A glutamate set on a β-strand, its charged side chain among threonines and aromatic residues, is the most distinctive feature of this site on the preprotein translocase subunit SecB from Bifidobacterium. The binder is a nanobody. All structures and binding outcomes here are computed predictions, not measurements.

Target sequence: MAKRIIQMGLISSHSTYDSDVLELSNAEFDVSVRQGVTEMKGQRWPLELELNLVIREKMDVSKKESMETAFEVTMRYRLELDDNEITTDALKKDVYAATWPYCRKDINAMFFLYQLPSPLLPFSIG

Starting nanobody: QLQLVESGGGLVQAGGSLRLSCTASGFGNSMGWFRQGPGKEREFVASINVNVGKPYYADSVKGRFTISRDNAKNTLYLQMNSLKSEDTAVYYCAATERPFSPRPEKYDYWGKGTRVTVSS

Folding the sequences together gives this model.
């Protein structure tokens, strides 16, 4: 079930990159995303979203412990949707789907600020 | 300008435990521990992302060592349990502004090290 965003605002972000890894010739990159949403009791907004995204150089399967990280970001958002129920994993996934395009926009803006080419992030996750 | 000071090293029997501490004068993106055994190159042990607390471990220590950080004290800890003779090394605290890496050359700030000896 699609949820509609009433308000969404970035509270904090922490990002960093390693240009040595990003500039590797013939490298392929893997994107990992973790998301969490929690109920905010006693606050002016009902929900908080946390997103962690890591871009890593793809390695041979024999070297999976040594993957080099090219970019890392963690973002926290205050959030209100038209339906703020998050009691099941399916309801949480609806939140992640609704908010991902806005998170993706913010990550692209960070790459612009770092003067890096925009990353090829998926339009949808989940 | 970031200064890192390790403590807590010593002599311990195999199977025993030690806790290393690293006090820092500031912050990076990642902080962690490396070690150098006799005649070996410096190797990654564990690290933590200072913003979210996400830990990373070398396979050789996974399940035995725990990295943590006390933000109020600017102190990084390494709890080492079930110690083995192969854990004998000088342990170094390190920090970087870069994303996580197991490579020592990616770290810009280093402590002087604290010696851990595990006797059999």
């Amino acid at each position: 079930m699609a949820k509609r965003i009433i308000q969404m605002g970035l509270i904090s972000s922490h990002s960093t990159y390693d240009s040595d890894v990003l500039e590797l010739s013939n490298a392929e990159f893997d994107v990992s995303v973790r998301q969490g949403v929690t109920e905010m009791k006693g606050q002016r907004w009902p929900l908080e979203l946390e997103l962690n995204l890591v871009i890593r150089e793809k390695m041979d399967v024999s070297k999976k412990e040594s993957m080099e990280t090219a970019f890392e970001v963690t973002m926290r958002y205050r959030l209100e949707l038209d339906d703020n129920e998050i009691t099941t994993d399916a309801l949480k996934k609806d939140v992640y789907a609704a908010t991902w395009p806005y998170c993706r926009k913010d990550i692209n803006a960070m790459f612009f600020l770092y003067q890096l080419p925009s990353p090829l992030l998926p339009f949808s996750i989940g | 300008q970031l200064q890192l000071v390790e403590s807590g090293g010593g002599l311990v029997q195999a199977g025993g435990s030690l806790r290393l501490s690293c006090t820092a004068s500031g912050f990076g993106n990642s902080m962690g521990w490396f070690r150098q055994g006799p005649g070996k190159e410096r190797e990654f042990v564990a690290s933590i992302n200072v913003n979210v607390g996400k830990p990373y471990y070398a396979d050789s220590v996974k399940g035995r060592f725990t990295i943590s950080r006390d933000n109020a004290k600017n102190t990084l800890y390494l709890q080492m349990n079930s110690l083995k003779s192969e854990d004998t090394a000088v342990y170094y605290c390190a920090a970087t502004e870069r994303p996580f890496s197991p490579r020592p050359e990616k770290y810009d700030y280093w402590g002087k090290g604290t010696r851990v000896t595990v006797s059999s």

Numbering runs sequentially along each chain, not by an antibody scheme, and the glutamate is target E72. The starting nanobody, our first working design, cannot be placed confidently on the target.

## N29H and N51Y

Together, N29H and N51Y have a positive predicted effect, and both are kept. A defined complex appears, in which binder H29 rests against target T16 and hydrogen-bonds to E72, while binder Y51 lies against target H14. This mutant alone cannot tell us which change matters more.

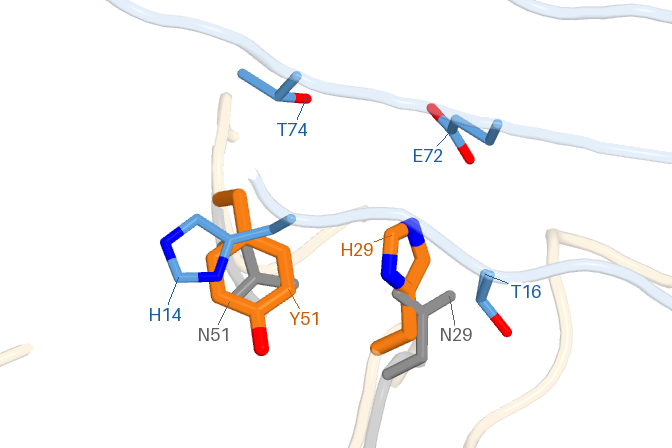
N29H and N51Y near target H14, T16, E72 and T74, with old side chains gray, new ones orange and target residues blue. The close-ups each come from a single predicted structure, whose polar contacts are dashed; the text counts only contacts that most of the models share.

## V52S

The predicted effect of V52S is positive, so serine joins the working design. Valine touched target N52; serine touches T74 as well. Binder Y56 also gains a hydrogen bond to target E72, and binder P99 now meets that glutamate. A smaller, polar residue may let the loop settle against these polar strands.

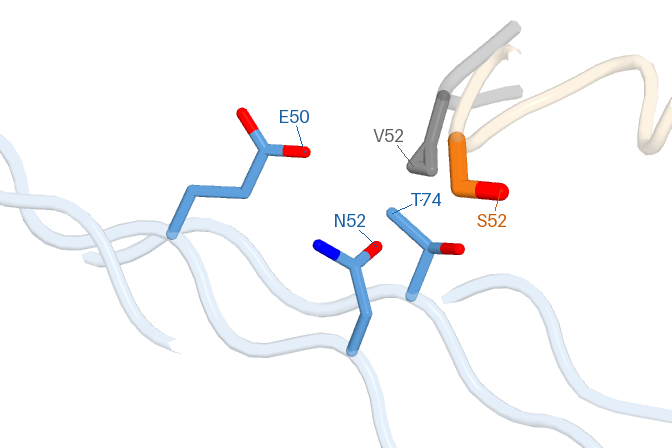
V52S beside target E50, N52 and T74.

## H29N and P99I

Combining H29N with P99I has a strongly negative predicted effect, and neither is kept. No reliable pose remains. Previously, binder H29 contacted target S15, T16 and E72, while binder P99 nestled among target T16, Y17, D18, T69, F71 and E72. Either change could be responsible.

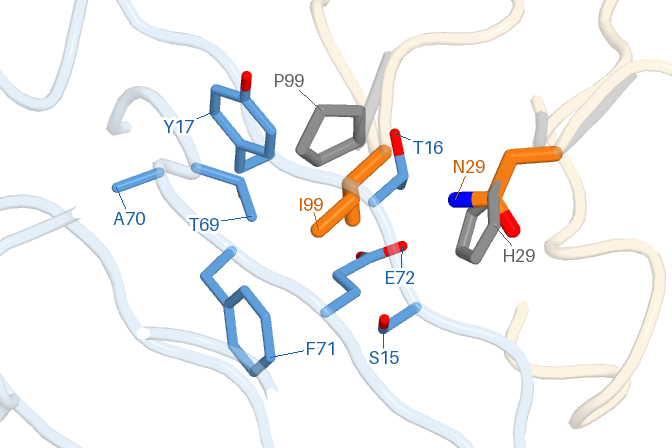
H29N and P99I laid onto the earlier pose, with target S15, T16, Y17, T69, F71 and E72.

## H29N

Alone, H29N is about neutral in predicted effect, and histidine stays. Asparagine gives up target S15 but preserves the T16 contact and the E72 hydrogen bond. This implicates P99I in the preceding loss and suggests that N51Y drove the first mutant's gain.

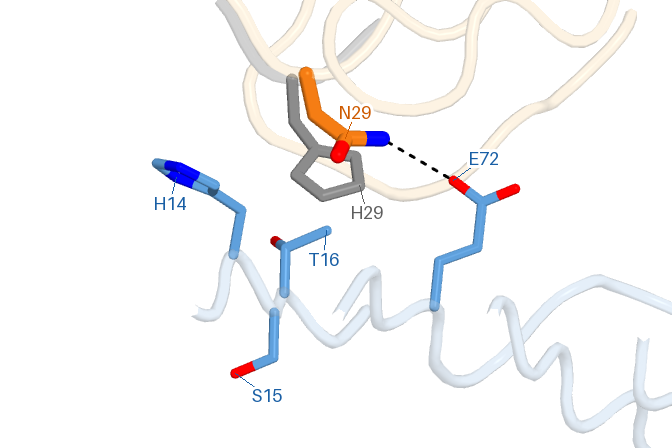
H29N near target H14, S15, T16 and E72.

## N49L

For N49L the predicted effect is negative, so asparagine remains. Leucine still touches target E72 but cannot hydrogen-bond to it as asparagine did. Binder Y56 also loses its bond to that glutamate, although binder H29 gains packing there. The carboxylate probably prefers a hydrogen-bond donor to a hydrocarbon neighbour.

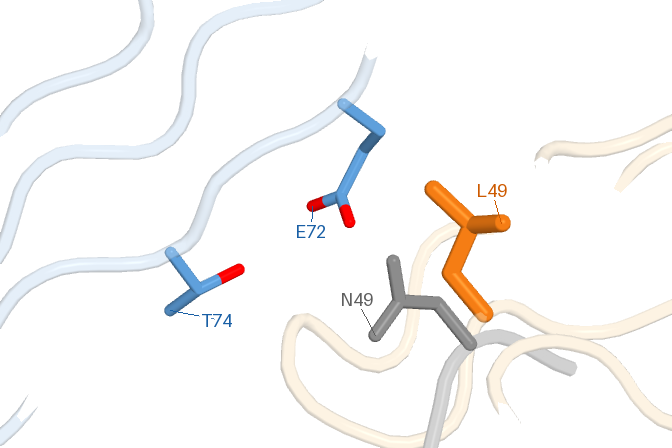
N49L beside target E72 and T74.

## Y51K

Y51K has a large negative predicted effect and is dropped. The tyrosine lay against target H14 and T74; with lysine, the nanobody has no dependable placement. A flexible, charged chain seems a poor substitute for the broad ring.

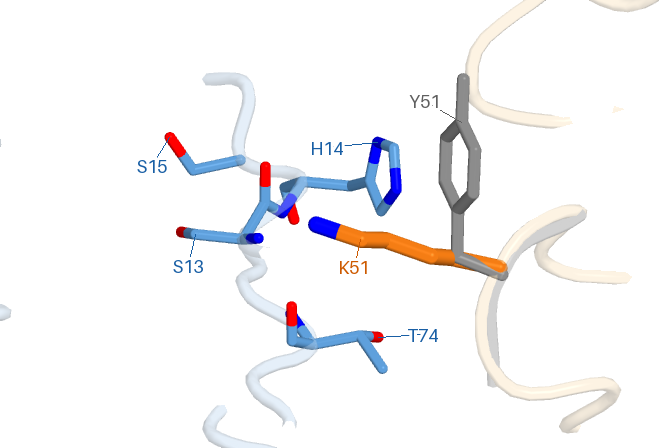
Y51K overlaid on the earlier pose, near target S13, H14, S15 and T74.

## H29G

With H29G, the predicted effect is negative, and the working design is unchanged. Histidine reached target S15, T16 and E72, whereas glycine makes no consistent contact. Binder Y51 also loses target T74, and binder R98 its salt bridge to target D20. Since asparagine is tolerated, position 29 appears to need a side chain that can hydrogen-bond; glycine may also loosen the loop.

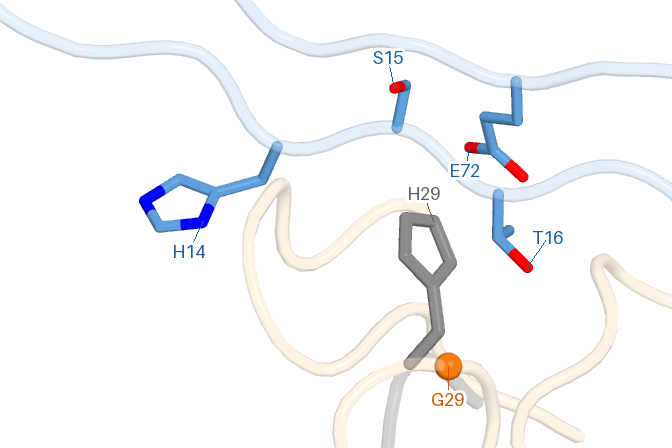
H29G near target H14, S15, T16 and E72.

## Y51H

The predicted effect of Y51H is sharply negative, so tyrosine stays. The pose that set the ring against target H14 and T74 is no longer confidently found. Histidine is aromatic too, but smaller and more polar, which suggests that aromaticity alone is insufficient.

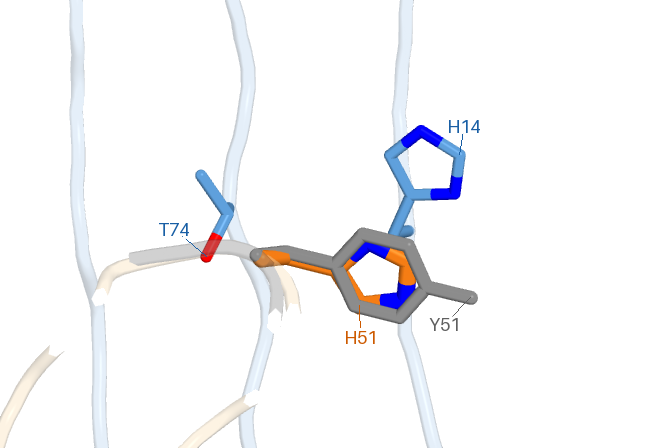
Y51H laid onto the earlier pose, beside target H14 and T74.

## K106L

K106L brings a strongly negative predicted effect and is set aside. Lysine formed salt bridges with target D18 and D20; with leucine, the complex becomes uncertain. Removing the positive charge likely leaves this acidic patch short of a partner.

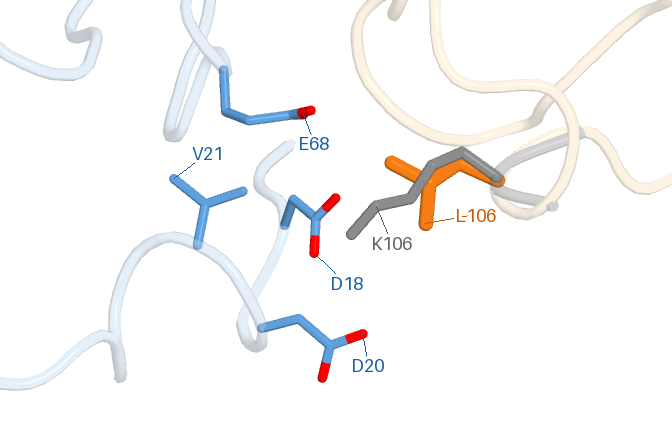
K106L overlaid on the earlier pose, with target D18, D20, V21 and E68.

## S101K

For S101K, the predicted effect is large and negative, and serine is retained. Serine only grazed target E68, yet lysine leaves no trustworthy pose, even though its charge might seem to suit a glutamate. The contacts do not explain this, though lack of room is one possibility.

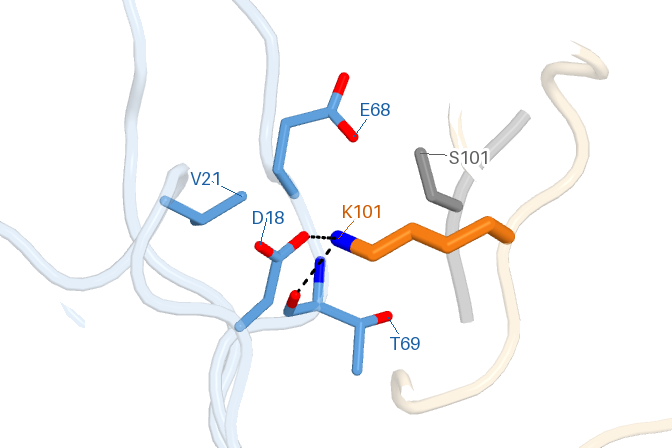
S101K near target D18, V21, E68 and T69.

## K54D

Reversing a charge with K54D has a positive predicted effect, and the change is carried forward. Lysine merely brushed target R34, another positive residue, while aspartate forms a salt bridge with it. Turning likely repulsion into attraction apparently outweighs the loss of binder R98's salt bridges to target D18 and D20.

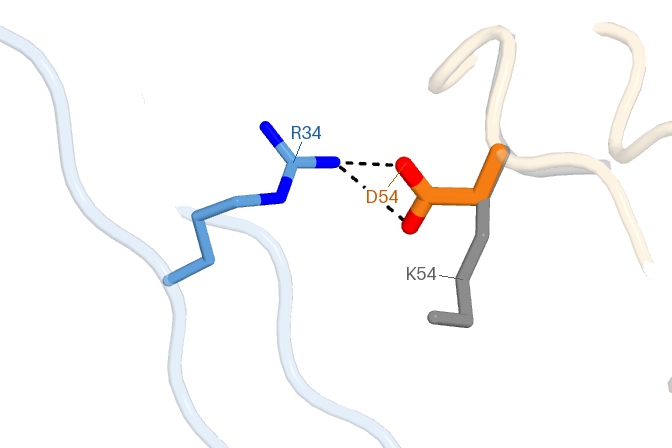
K54D beside target R34.

## P99F

P99F is strongly negative in predicted effect and is not kept. Proline sat among target T16, Y17, D18, T69 and E72; phenylalanine yields no reliable complex. As with isoleucine, the larger side chain may not fit, or the loop may depend on proline's constrained backbone.

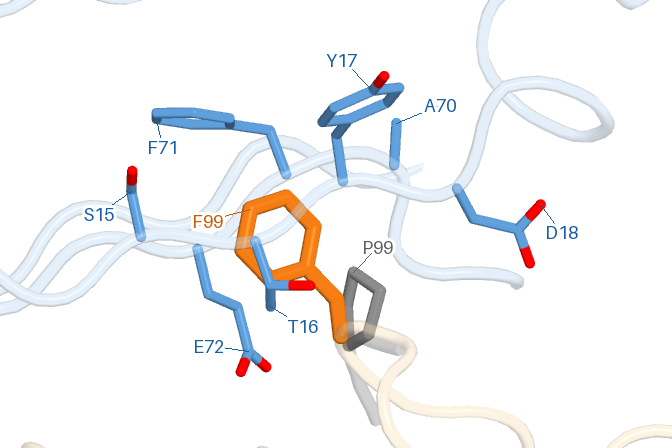
P99F laid onto the earlier pose, among target T16, Y17, D18, F71 and E72.

## K106D

The predicted effect of K106D is heavily negative, so lysine remains. Its salt bridges to target D18 and D20 give way to an uncertain pose. Aspartate would face like charges, but neutral leucine also fared badly, so the shared cause is probably the missing positive charge.

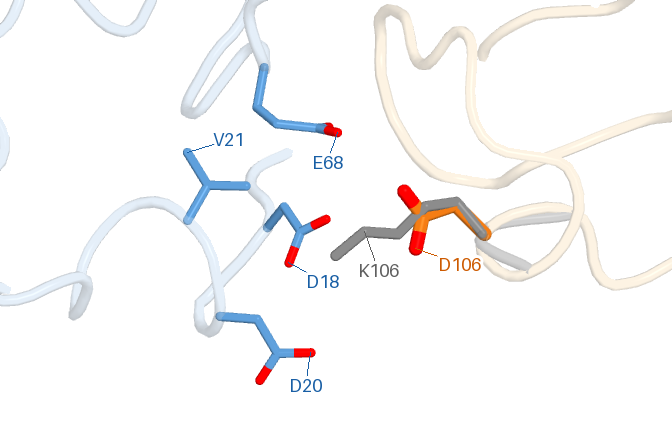
K106D overlaid on the earlier pose, with target D18, D20, V21 and E68.

## Y51N and P99I

Pairing Y51N with P99I gives a large negative predicted effect, and both are discarded. The mutant lacks the tyrosine that met target H14 and T74 and the proline seated by target T16 and E72, and it cannot be placed confidently. Earlier mutants make both changes suspect, but their shares cannot be separated.

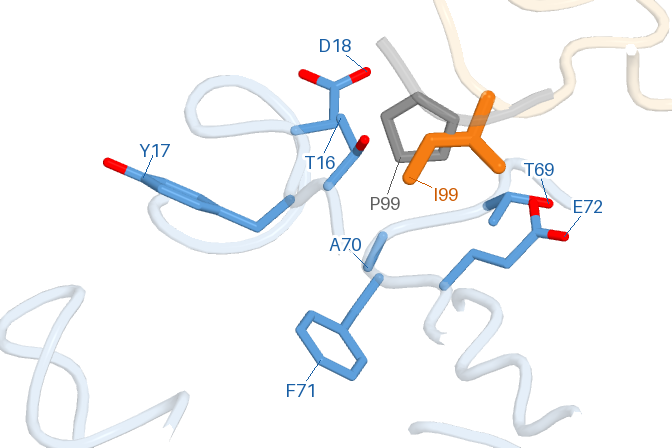
P99I among target T16, Y17, D18, T69, F71 and E72.

## S30T

S30T has a positive predicted effect and enters the working design. Serine and threonine both just skim target E72, so direct contact does not explain the gain. Elsewhere, binder H29 now presses against target E72, and binder F100 meets target R56 and forms a backbone-to-backbone hydrogen bond with target T69. Binder K106 loses its salt bridge to target D20. The added methyl group may subtly reseat the loops.

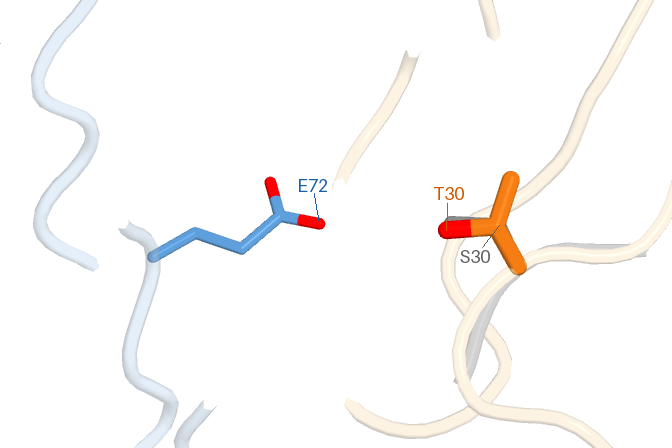
S30T beside target E72.

## The resulting design

The best design carries N29H, S30T, N51Y, V52S and K54D. Relative to the start, their combined predicted effect is strongly positive, and the interface is modelled with confidence.

Final nanobody: QLQLVESGGGLVQAGGSLRLSCTASGFGHTMGWFRQGPGKEREFVASINVYSGDPYYADSVKGRFTISRDNAKNTLYLQMNSLKSEDTAVYYCAATERPFSPRPEKYDYWGKGTRVTVSS

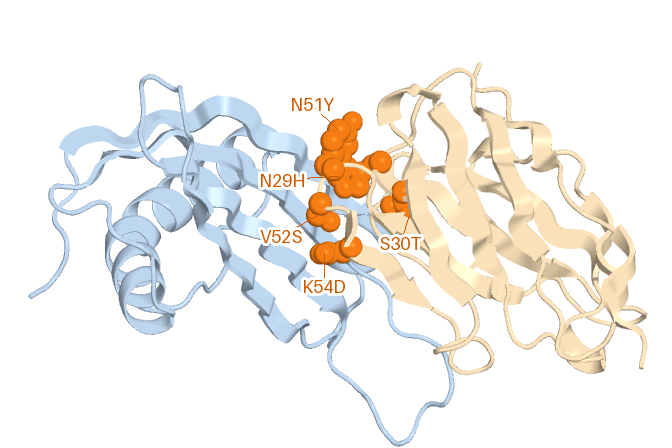
The final complex, with the target pale blue, the binder pale orange and side chains that differ from the start as orange spheres.

The predictions favor a binder that offers target E72 hydrogen-bond donors: histidine or asparagine at position 29, and asparagine at 49. They favor tyrosine at binder position 51, against target H14 and T74, and proline at 99, in a loop whose backbone hydrogen-bonds to target T16 and T69. Charges should be complementary locally, with binder D54 facing target R34, binder R103 facing target E68, and binder K106 facing target D18 and E68. Small hydroxyl-bearing residues suit the binder elsewhere, as in T30, S52 and S101.

The binder changes to avoid, by these predictions, are glycine at 29, leucine at 49, lysine or histidine at 51, bulky hydrophobic residues at 99, lysine at 101, and loss of the positive charge at 106.